# Minibinder variants against a CDI immunity protein

The target is a CDI immunity protein domain-containing protein.

Target sequence: MIDLSWLEQLRKHFSSSGLEYEDLYEIIKKSLSMGKINFPAFIYEASRGFGFCASEGHFYSLDQDWDDPKAFNEVSFFQGEVETSSIPVADYIALMKIAADVYSDYFPDEKDGVLNSAKRLEKRYSSPAV

Starting binder sequence: QKLPPRARPVEMFRGLRLVRDEDTGDYLLFYLERGEYRELARFSDPLEARRARVRVLRRFARAARAEQ

Backbone model:
Amino acid sequence: MIDLSWLEQLRKHFSSSGLEYEDLYEIIKKSLSMGKINFPAFIYEASRGFGFCASEGHFYSLDQDWDDPKAFNEVSFFQGEVETSSIPVADYIALMKIAADVYSDYFPDEKDGVLNSAKRLEKRYSSPAV
Amino acid sequence: QKLPPRARPVEMFRGLRLVRDEDTGDYLLFYLERGEYRELARFSDPLEARRARVRVLRRFARAARAEQ
């Protein structure tokens, strides 16, 4: 049984952030509950510039998923061919840092890896496009 | 008939399928178009296959928006 008890706290923290979070939360929840990936791997992939597709065609993209990574300028969420939301990259990073913190509280043995991935994610997108 | 005989579905959405070929252990990305499968890519690493699927899904979404 995959331990997903931290997800209720994640939703509460996302809700308290004031950021638009529902697409990201649903992708995390669905991807983990289906056993497709664990959270340390999920945030590691994000730190490398890769988005993720949960079941049912609900996905988002990061720079390595774009045909021209240098044009990457927002995190767009899709259900199939329909855009369901789009958030600034900074908001996506803030949400992923929240998720890393909440996850680390529930799974201290994974803390160093998860927080390192969150730091790498932030560093990856901290420079302005030139 | 391009689909391997011992293909196991891994991910499916509309015509886009990620399958595992149980004979080779490879992951295959197929697109079903008008009753015929088209192999788009083949990987030994499941993460590379999932990454490729996201790229294809994004391309489909962009193509659909361009037709509007």

All structures and binding outcomes here are computed predictions, not measurements.

## Arginine in place of Met12

Is arginine in place of the binder's Met12 likely to strengthen binding?

No, it probably weakens it relative to the reference, the best design so far, which here is the starting binder. Met12, on the first strand, has no steady target contact, and the variant has no reliable pose, so contacts do not explain the loss.

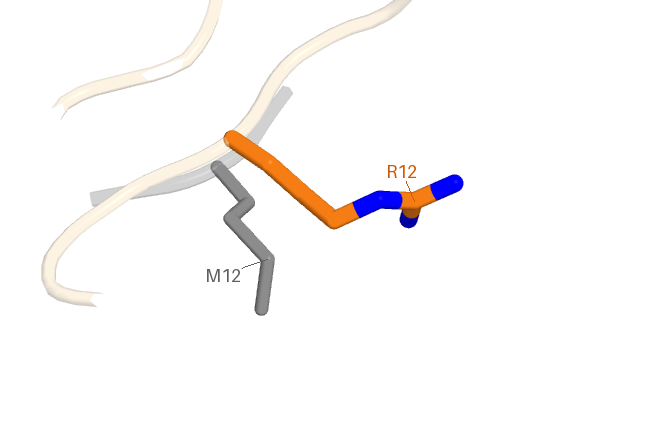
Arginine (orange) in place of Met12 (gray), with no target residue (blue in other close-ups) near enough to draw. Each close-up shows one of several predicted models, with close polar atoms joined by dashes; the discussion ignores those that don't recur across predictions.

## Alanine in place of Leu57

Is alanine in place of the binder's Leu57 predicted to harm binding?

Yes, severely. Leu57, on the helix, rests against the target's Cys53 and Phe59. The variant cannot be placed with confidence, but alanine is probably too short to cover this hydrophobic patch.

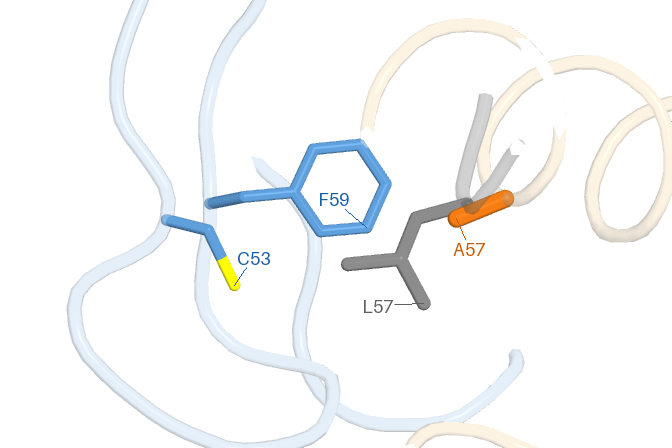
Alanine in place of Leu57, with target Cys53 and Phe59.

## Arginine in place of Phe13

Does predicted binding rise with arginine in place of the binder's Phe13?

No, it falls sharply. Phe13, on the first strand, lies against the target's Glu56, Gly57 and Gly80. Glycines leave backbone exposed, which may suit a flat ring better than a flexible, charged chain, although the variant's pose is uncertain.

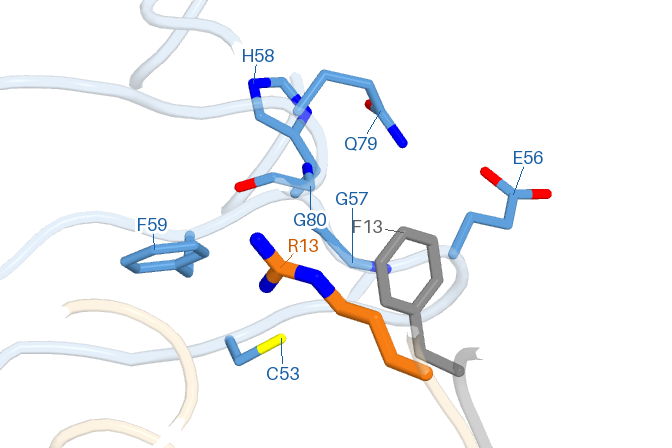
Arginine in place of Phe13, laid onto the reference pose, with target residues including Glu56, Gly57 and Gly80.

## Asparagine in place of Leu47

With asparagine in place of Leu47, is the binder expected to bind more tightly than the reference?

No; predicted binding is far weaker. This helix leucine touches the target's Glu45, and no dependable pose emerges for the variant. A shorter, polar side chain may be a poor partner for the hydrocarbon part of that glutamate.

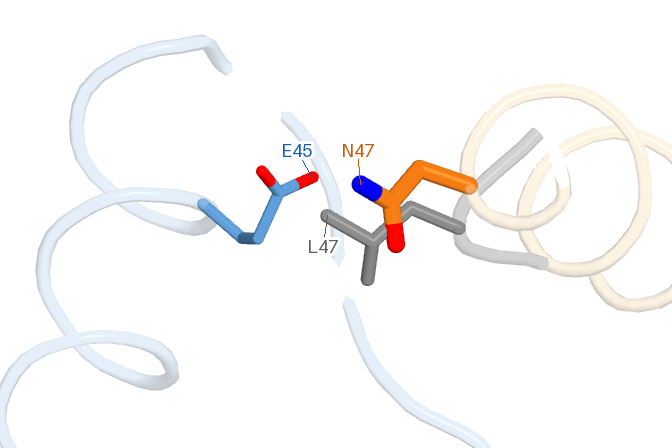
Asparagine in place of Leu47, with target Glu45.

## Arginine in place of Glu67

What does arginine in place of the binder's Glu67 do to predicted affinity?

It raises it, and this variant becomes the reference. Glu67, near the end of the helix, makes no lasting target contact, whereas arginine forms a salt bridge with the target's Glu81. Its length and positive charge appear to put an idle position to use.

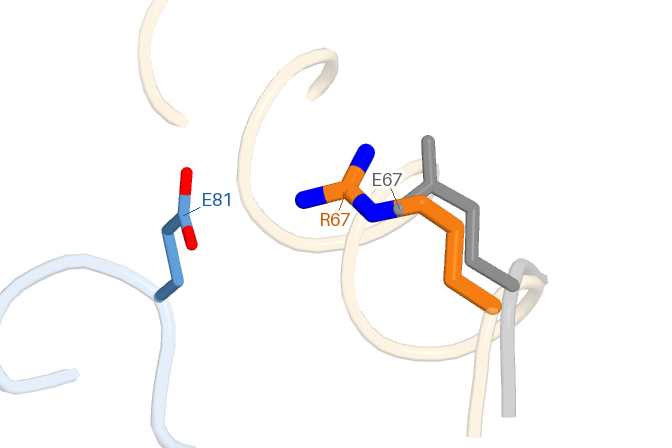
Arginine in place of Glu67, with target Glu81.

## Aspartate in place of Arg58

Is aspartate in place of the binder's Arg58 likely to strengthen binding?

No, it probably weakens it. Arg58 reaches from the helix to the target's Trp66. Aspartate instead touches and hydrogen-bonds to the target's Ser61, while the binder's Arg62 takes up contact with Trp66. The new bond may not repay the cost of drawing a charged group out of water.

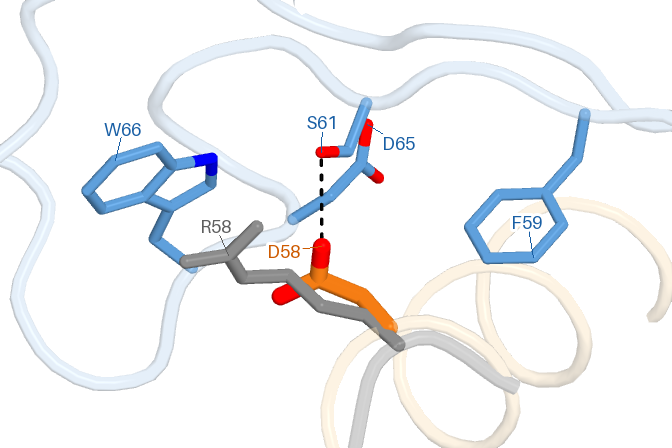
Aspartate in place of Arg58, with target Phe59, Ser61, Asp65 and Trp66.

## Methionine in place of Phe13

Is methionine in place of the binder's Phe13 deleterious to binding?

Yes, it is predicted to be. Methionine keeps the ring's contacts with the target's Gly57 and Gly80 but loses Glu56, and the binder's Arg50 parts from the target's Phe52. Together with the arginine result, this suggests that the strand position needs aromatic shape as well as hydrophobicity.

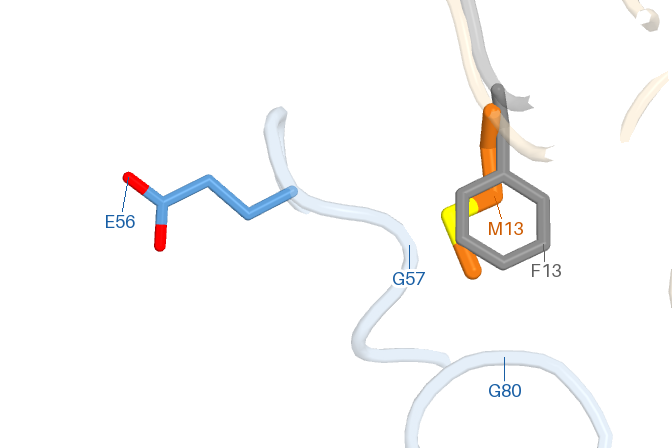
Methionine in place of Phe13, with target Glu56, Gly57 and Gly80.

## Glutamate in place of Arg55

Does computed binding rise with glutamate in place of the binder's Arg55?

No, it falls steeply. From the helix, Arg55 hydrogen-bonds to the backbone of the target's Gln64 and leans on its Asp65. The variant's placement is unresolved, but glutamate cannot donate such a bond and would likely be repelled by the aspartate.

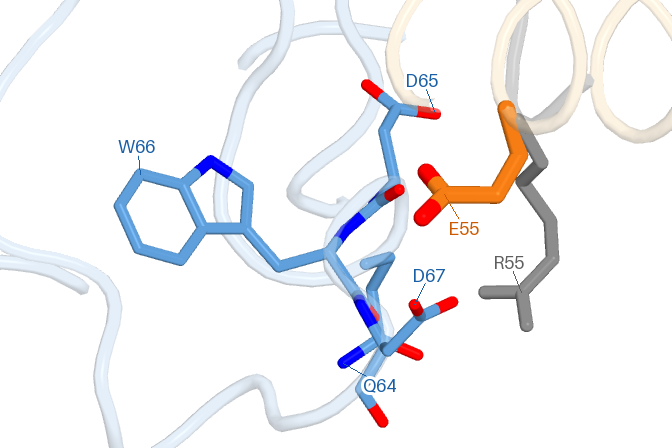
Glutamate in place of Arg55, laid onto the reference pose, with target Gln64, Asp65, Trp66 and Asp67.

## Isoleucine in place of Val54

With isoleucine in place of Val54, does the binder hold the target more tightly than the reference does?

No; modelled binding is weaker. Val54, on the helix, nestles among the target's Phe52, Cys53 and Asp65. Isoleucine adds only one carbon, so the site may already be full, though there is no trustworthy pose to confirm crowding.

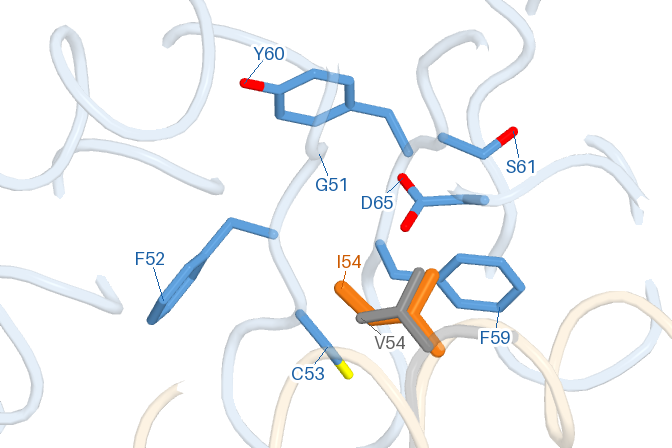
Isoleucine in place of Val54, with target residues including Phe52, Cys53 and Asp65.

## Alanine in place of Leu57, alongside Arg67

What does alanine in place of Leu57 do to predicted affinity now that the binder carries Arg67?

It lowers it greatly, again leaving the pose uncertain. The added salt bridge apparently cannot make up for losing leucine's fit against the target's Cys53 and Phe59.

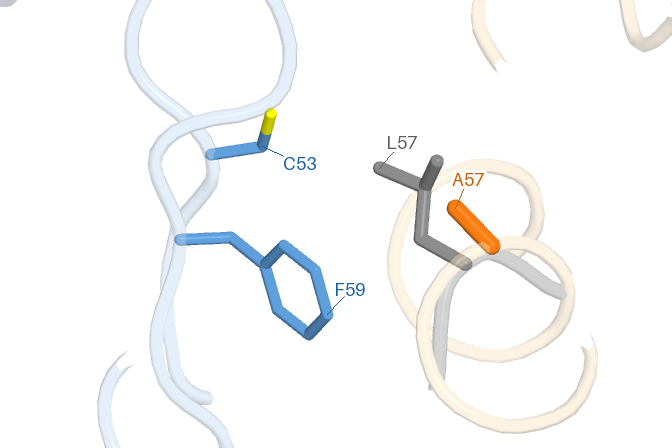
Alanine in place of Leu57, laid onto the reference pose, with target Cys53 and Phe59.

## Asparagine in place of Arg59

Is asparagine in place of the binder's Arg59 likely to strengthen binding?

No, it probably weakens it greatly. Arg59, on the helix, forms a salt bridge with the target's Asp67. The variant finds no convincing pose, and asparagine presumably lacks both the charge and the reach for that pairing.

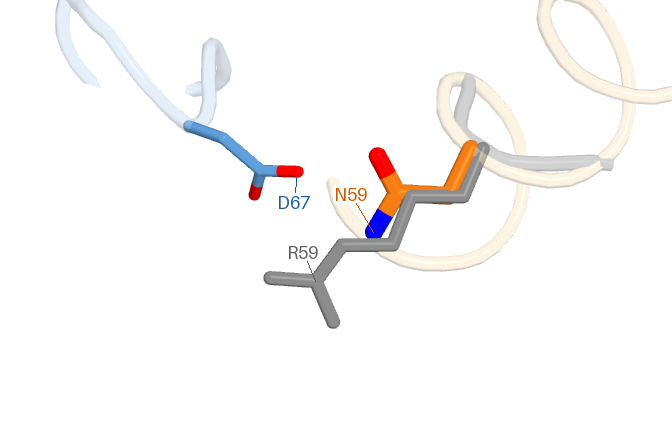
Asparagine in place of Arg59, with target Asp67.

## Leucine in place of Glu11

Is leucine in place of the binder's Glu11 predicted to be deleterious?

Yes, strongly. Glu11, on the first strand, makes a salt bridge with the target's Lys36. Where the variant sits is unclear, but leucine has no charge to offer the lysine, which may account for the loss.

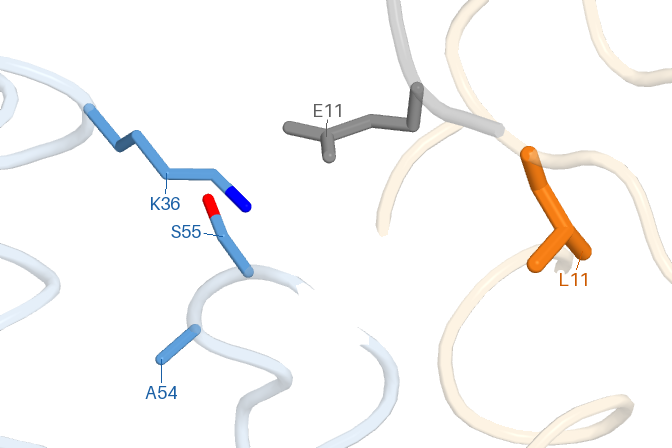
Leucine in place of Glu11, laid onto the reference pose, with target Lys36, Ala54 and Ser55.

## Lysine in place of Arg50

Does modelled binding rise with lysine in place of the binder's Arg50?

No, it falls. Arg50, on the helix, lies against the target's Phe52, whereas lysine hydrogen-bonds to the backbone of the target's Lys36. Both side chains are positive, so charge alone seems insufficient here.

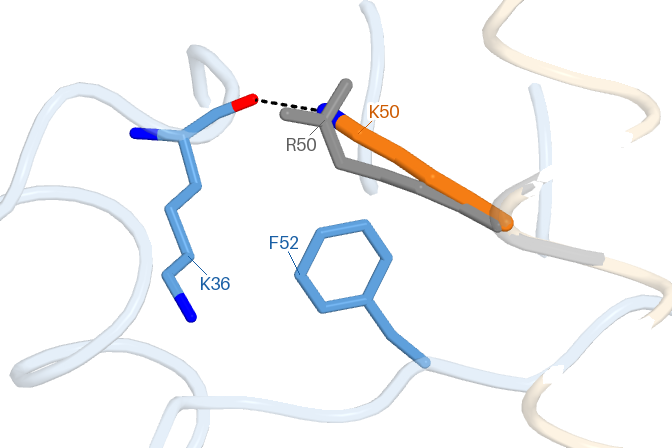
Lysine in place of Arg50, with target Lys36 and Phe52.

## Threonine in place of Glu11

With threonine in place of Glu11, is the binder expected to bind more tightly than the reference?

No; predicted binding is much weaker, and no reliable pose emerges. Threonine is polar but, like leucine, cannot replace the salt bridge to the target's Lys36. Both results point to a need for negative charge.

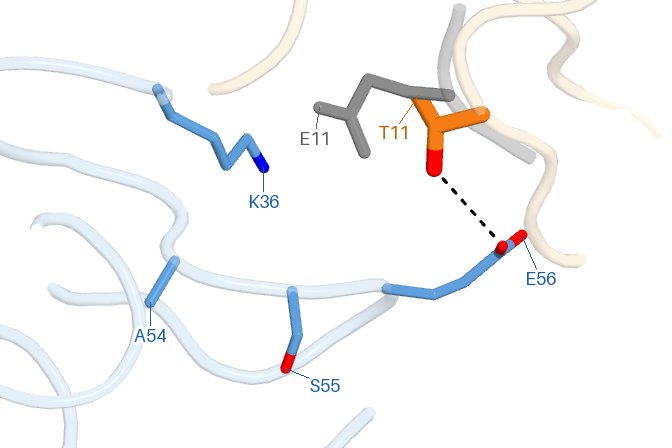
Threonine in place of Glu11, with target Lys36, Ala54, Ser55 and Glu56.

## Isoleucine in place of Ala61

What does isoleucine in place of the binder's Ala61 do to computed affinity?

It lowers it sharply. Ala61 sits where the helix meets the target's Phe78 and Glu81. The variant's contacts are uncertain, but a bulky, branched side chain could push the two surfaces apart.

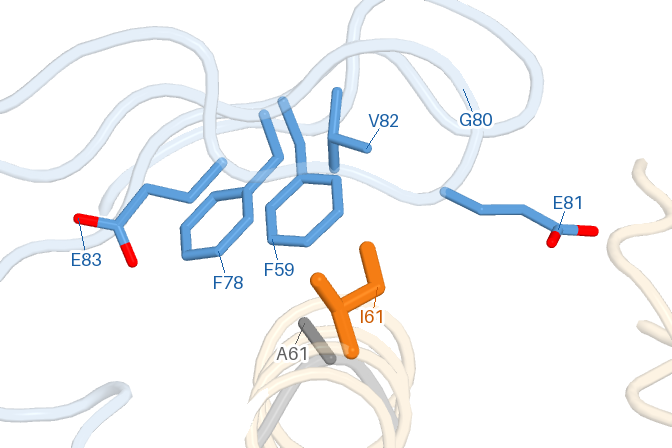
Isoleucine in place of Ala61, with target residues including Phe59, Phe78 and Glu81.

## Leucine in place of Arg58

Is leucine in place of the binder's Arg58 likely to strengthen binding?

Yes, by a large predicted margin, and the mutation joins Arg67 in the reference. Where arginine touches only the target's Trp66, leucine fits against its Phe59, Ser61, Asp65 and Trp66. The binder's Arg62 also gains contact with Trp66, but it does so in the aspartate variant too. The likelier explanation is that this partly aromatic site prefers a compact hydrophobic side chain to either charge.

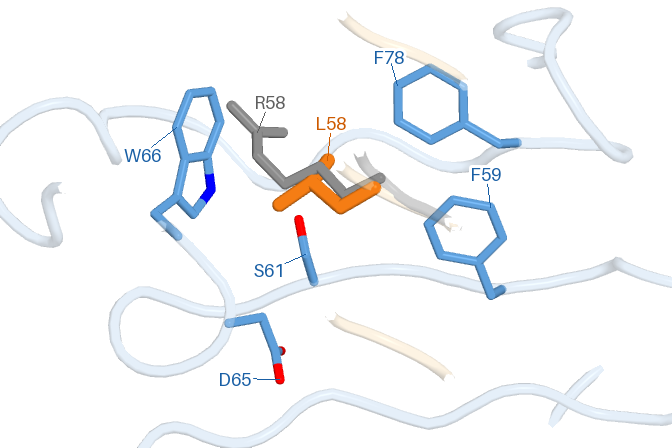
Leucine in place of Arg58, with target Phe59, Ser61, Asp65, Trp66 and Phe78.

## Tyrosine in place of Arg50

Is tyrosine in place of the binder's Arg50 deleterious to binding?

Yes, the predicted loss is large. In this reference Arg50 touches the target's Lys36 and Phe52, despite sharing the lysine's charge. Tyrosine keeps both contacts, while the binder's Arg53 now comes close to Lys36. That repulsion may contribute, but trading one like-charge pair for another does not readily explain such a drop.

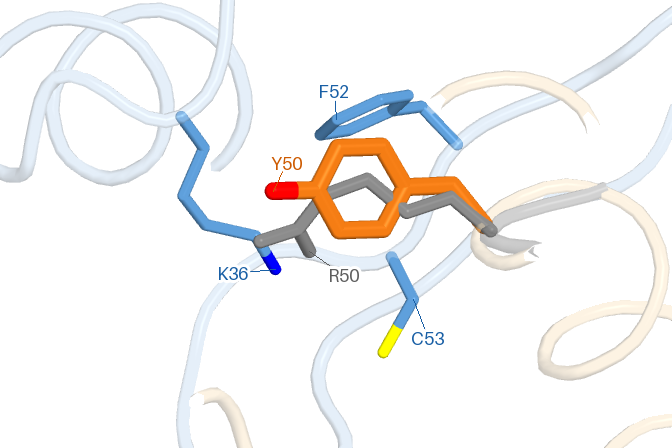
Tyrosine in place of Arg50, with target Lys36, Phe52 and Cys53.

## Phenylalanine in place of Arg53

Does predicted binding rise with phenylalanine in place of the binder's Arg53?

Yes, it rises, and this variant becomes the reference. Arg53, on the helix, only grazes the target's Cys53 and Ala54, whereas phenylalanine settles against Cys53. A nonpolar ring probably suits the cysteine better, and removing a positive charge from the neighborhood of the target's Lys36 may also help.

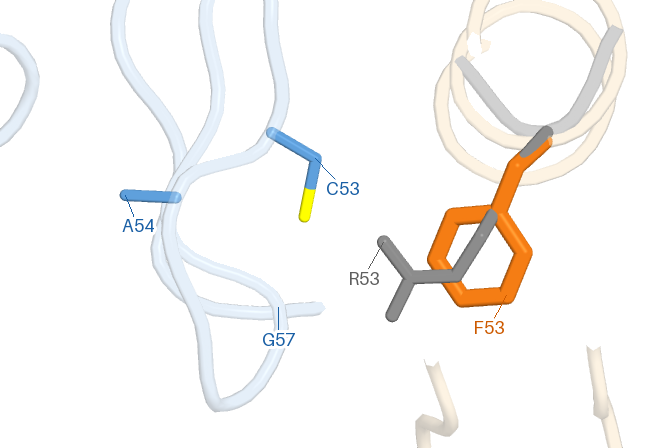
Phenylalanine in place of Arg53, with target Cys53, Ala54 and Gly57.

## Valine in place of Arg62

With valine in place of Arg62, does the binder hold the target more tightly than the reference does?

No, predicted binding is essentially unchanged, so Arg62 stays. Either side chain reaches the target's Trp66 from the helix. With valine, the binder's Val54 also meets the target's Phe59, and its Leu58 meets the target's Phe78, yet these extra contacts bring no clear benefit.

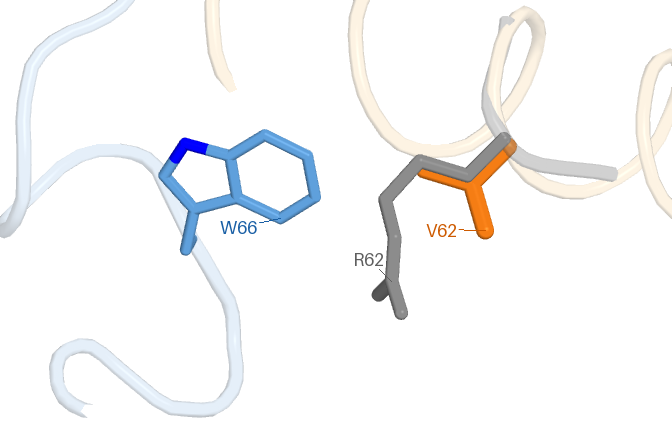
Valine in place of Arg62, with target Trp66.

## Which design ranks highest?

The best design combines phenylalanine in place of Arg53, leucine in place of Arg58 and arginine in place of Glu67. It is predicted to bind far better than the starting binder, and its interface is modelled with confidence.

Final binder sequence: QKLPPRARPVEMFRGLRLVRDEDTGDYLLFYLERGEYRELARFSDPLEARRAFVRVLLRFARAARARQ

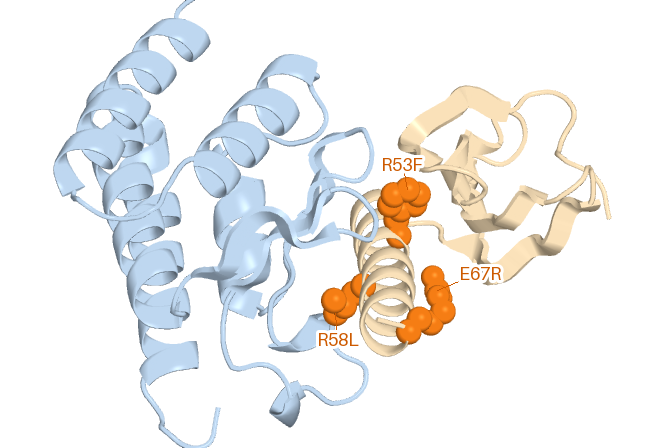
The whole final complex, with the target pale blue, the binder pale orange and the side chains that differ from the start as orange spheres.

## What does this target want from a binder?

The predictions favor a helix with a closely fitted hydrophobic face. The binder's Phe53, Val54, Leu57, Leu58 and Ala61 cover the target's Phe52, Cys53, Phe59, Trp66 and Phe78, with leucine at 58 giving the largest gain. Size appears to matter: position 57 favors leucine's bulk, while 54 and 61 do better staying small. Beside this core, the predictions prefer an aromatic ring at binder position 13, against the target's glycines, and leucine at 47.

Around the edge, they favor complementary charges. The binder's Glu11 pairs with the target's Lys36, its Arg59 and Arg67 pair with the target's Asp67 and Glu81, and its Arg55 bonds to the backbone of the target's Gln64. The binder's Arg51 and Arg65 also form salt bridges, to the target's Glu45 and Glu83, though no variant tests them. Binder position 62 accepts arginine or valine.

The predictions argue against charge at binder positions 13 and 58, against removing the charge at 11 or 59, and against reversing it at 55. They also favor keeping the binder's Met12 and Arg50, for reasons the contacts leave unclear.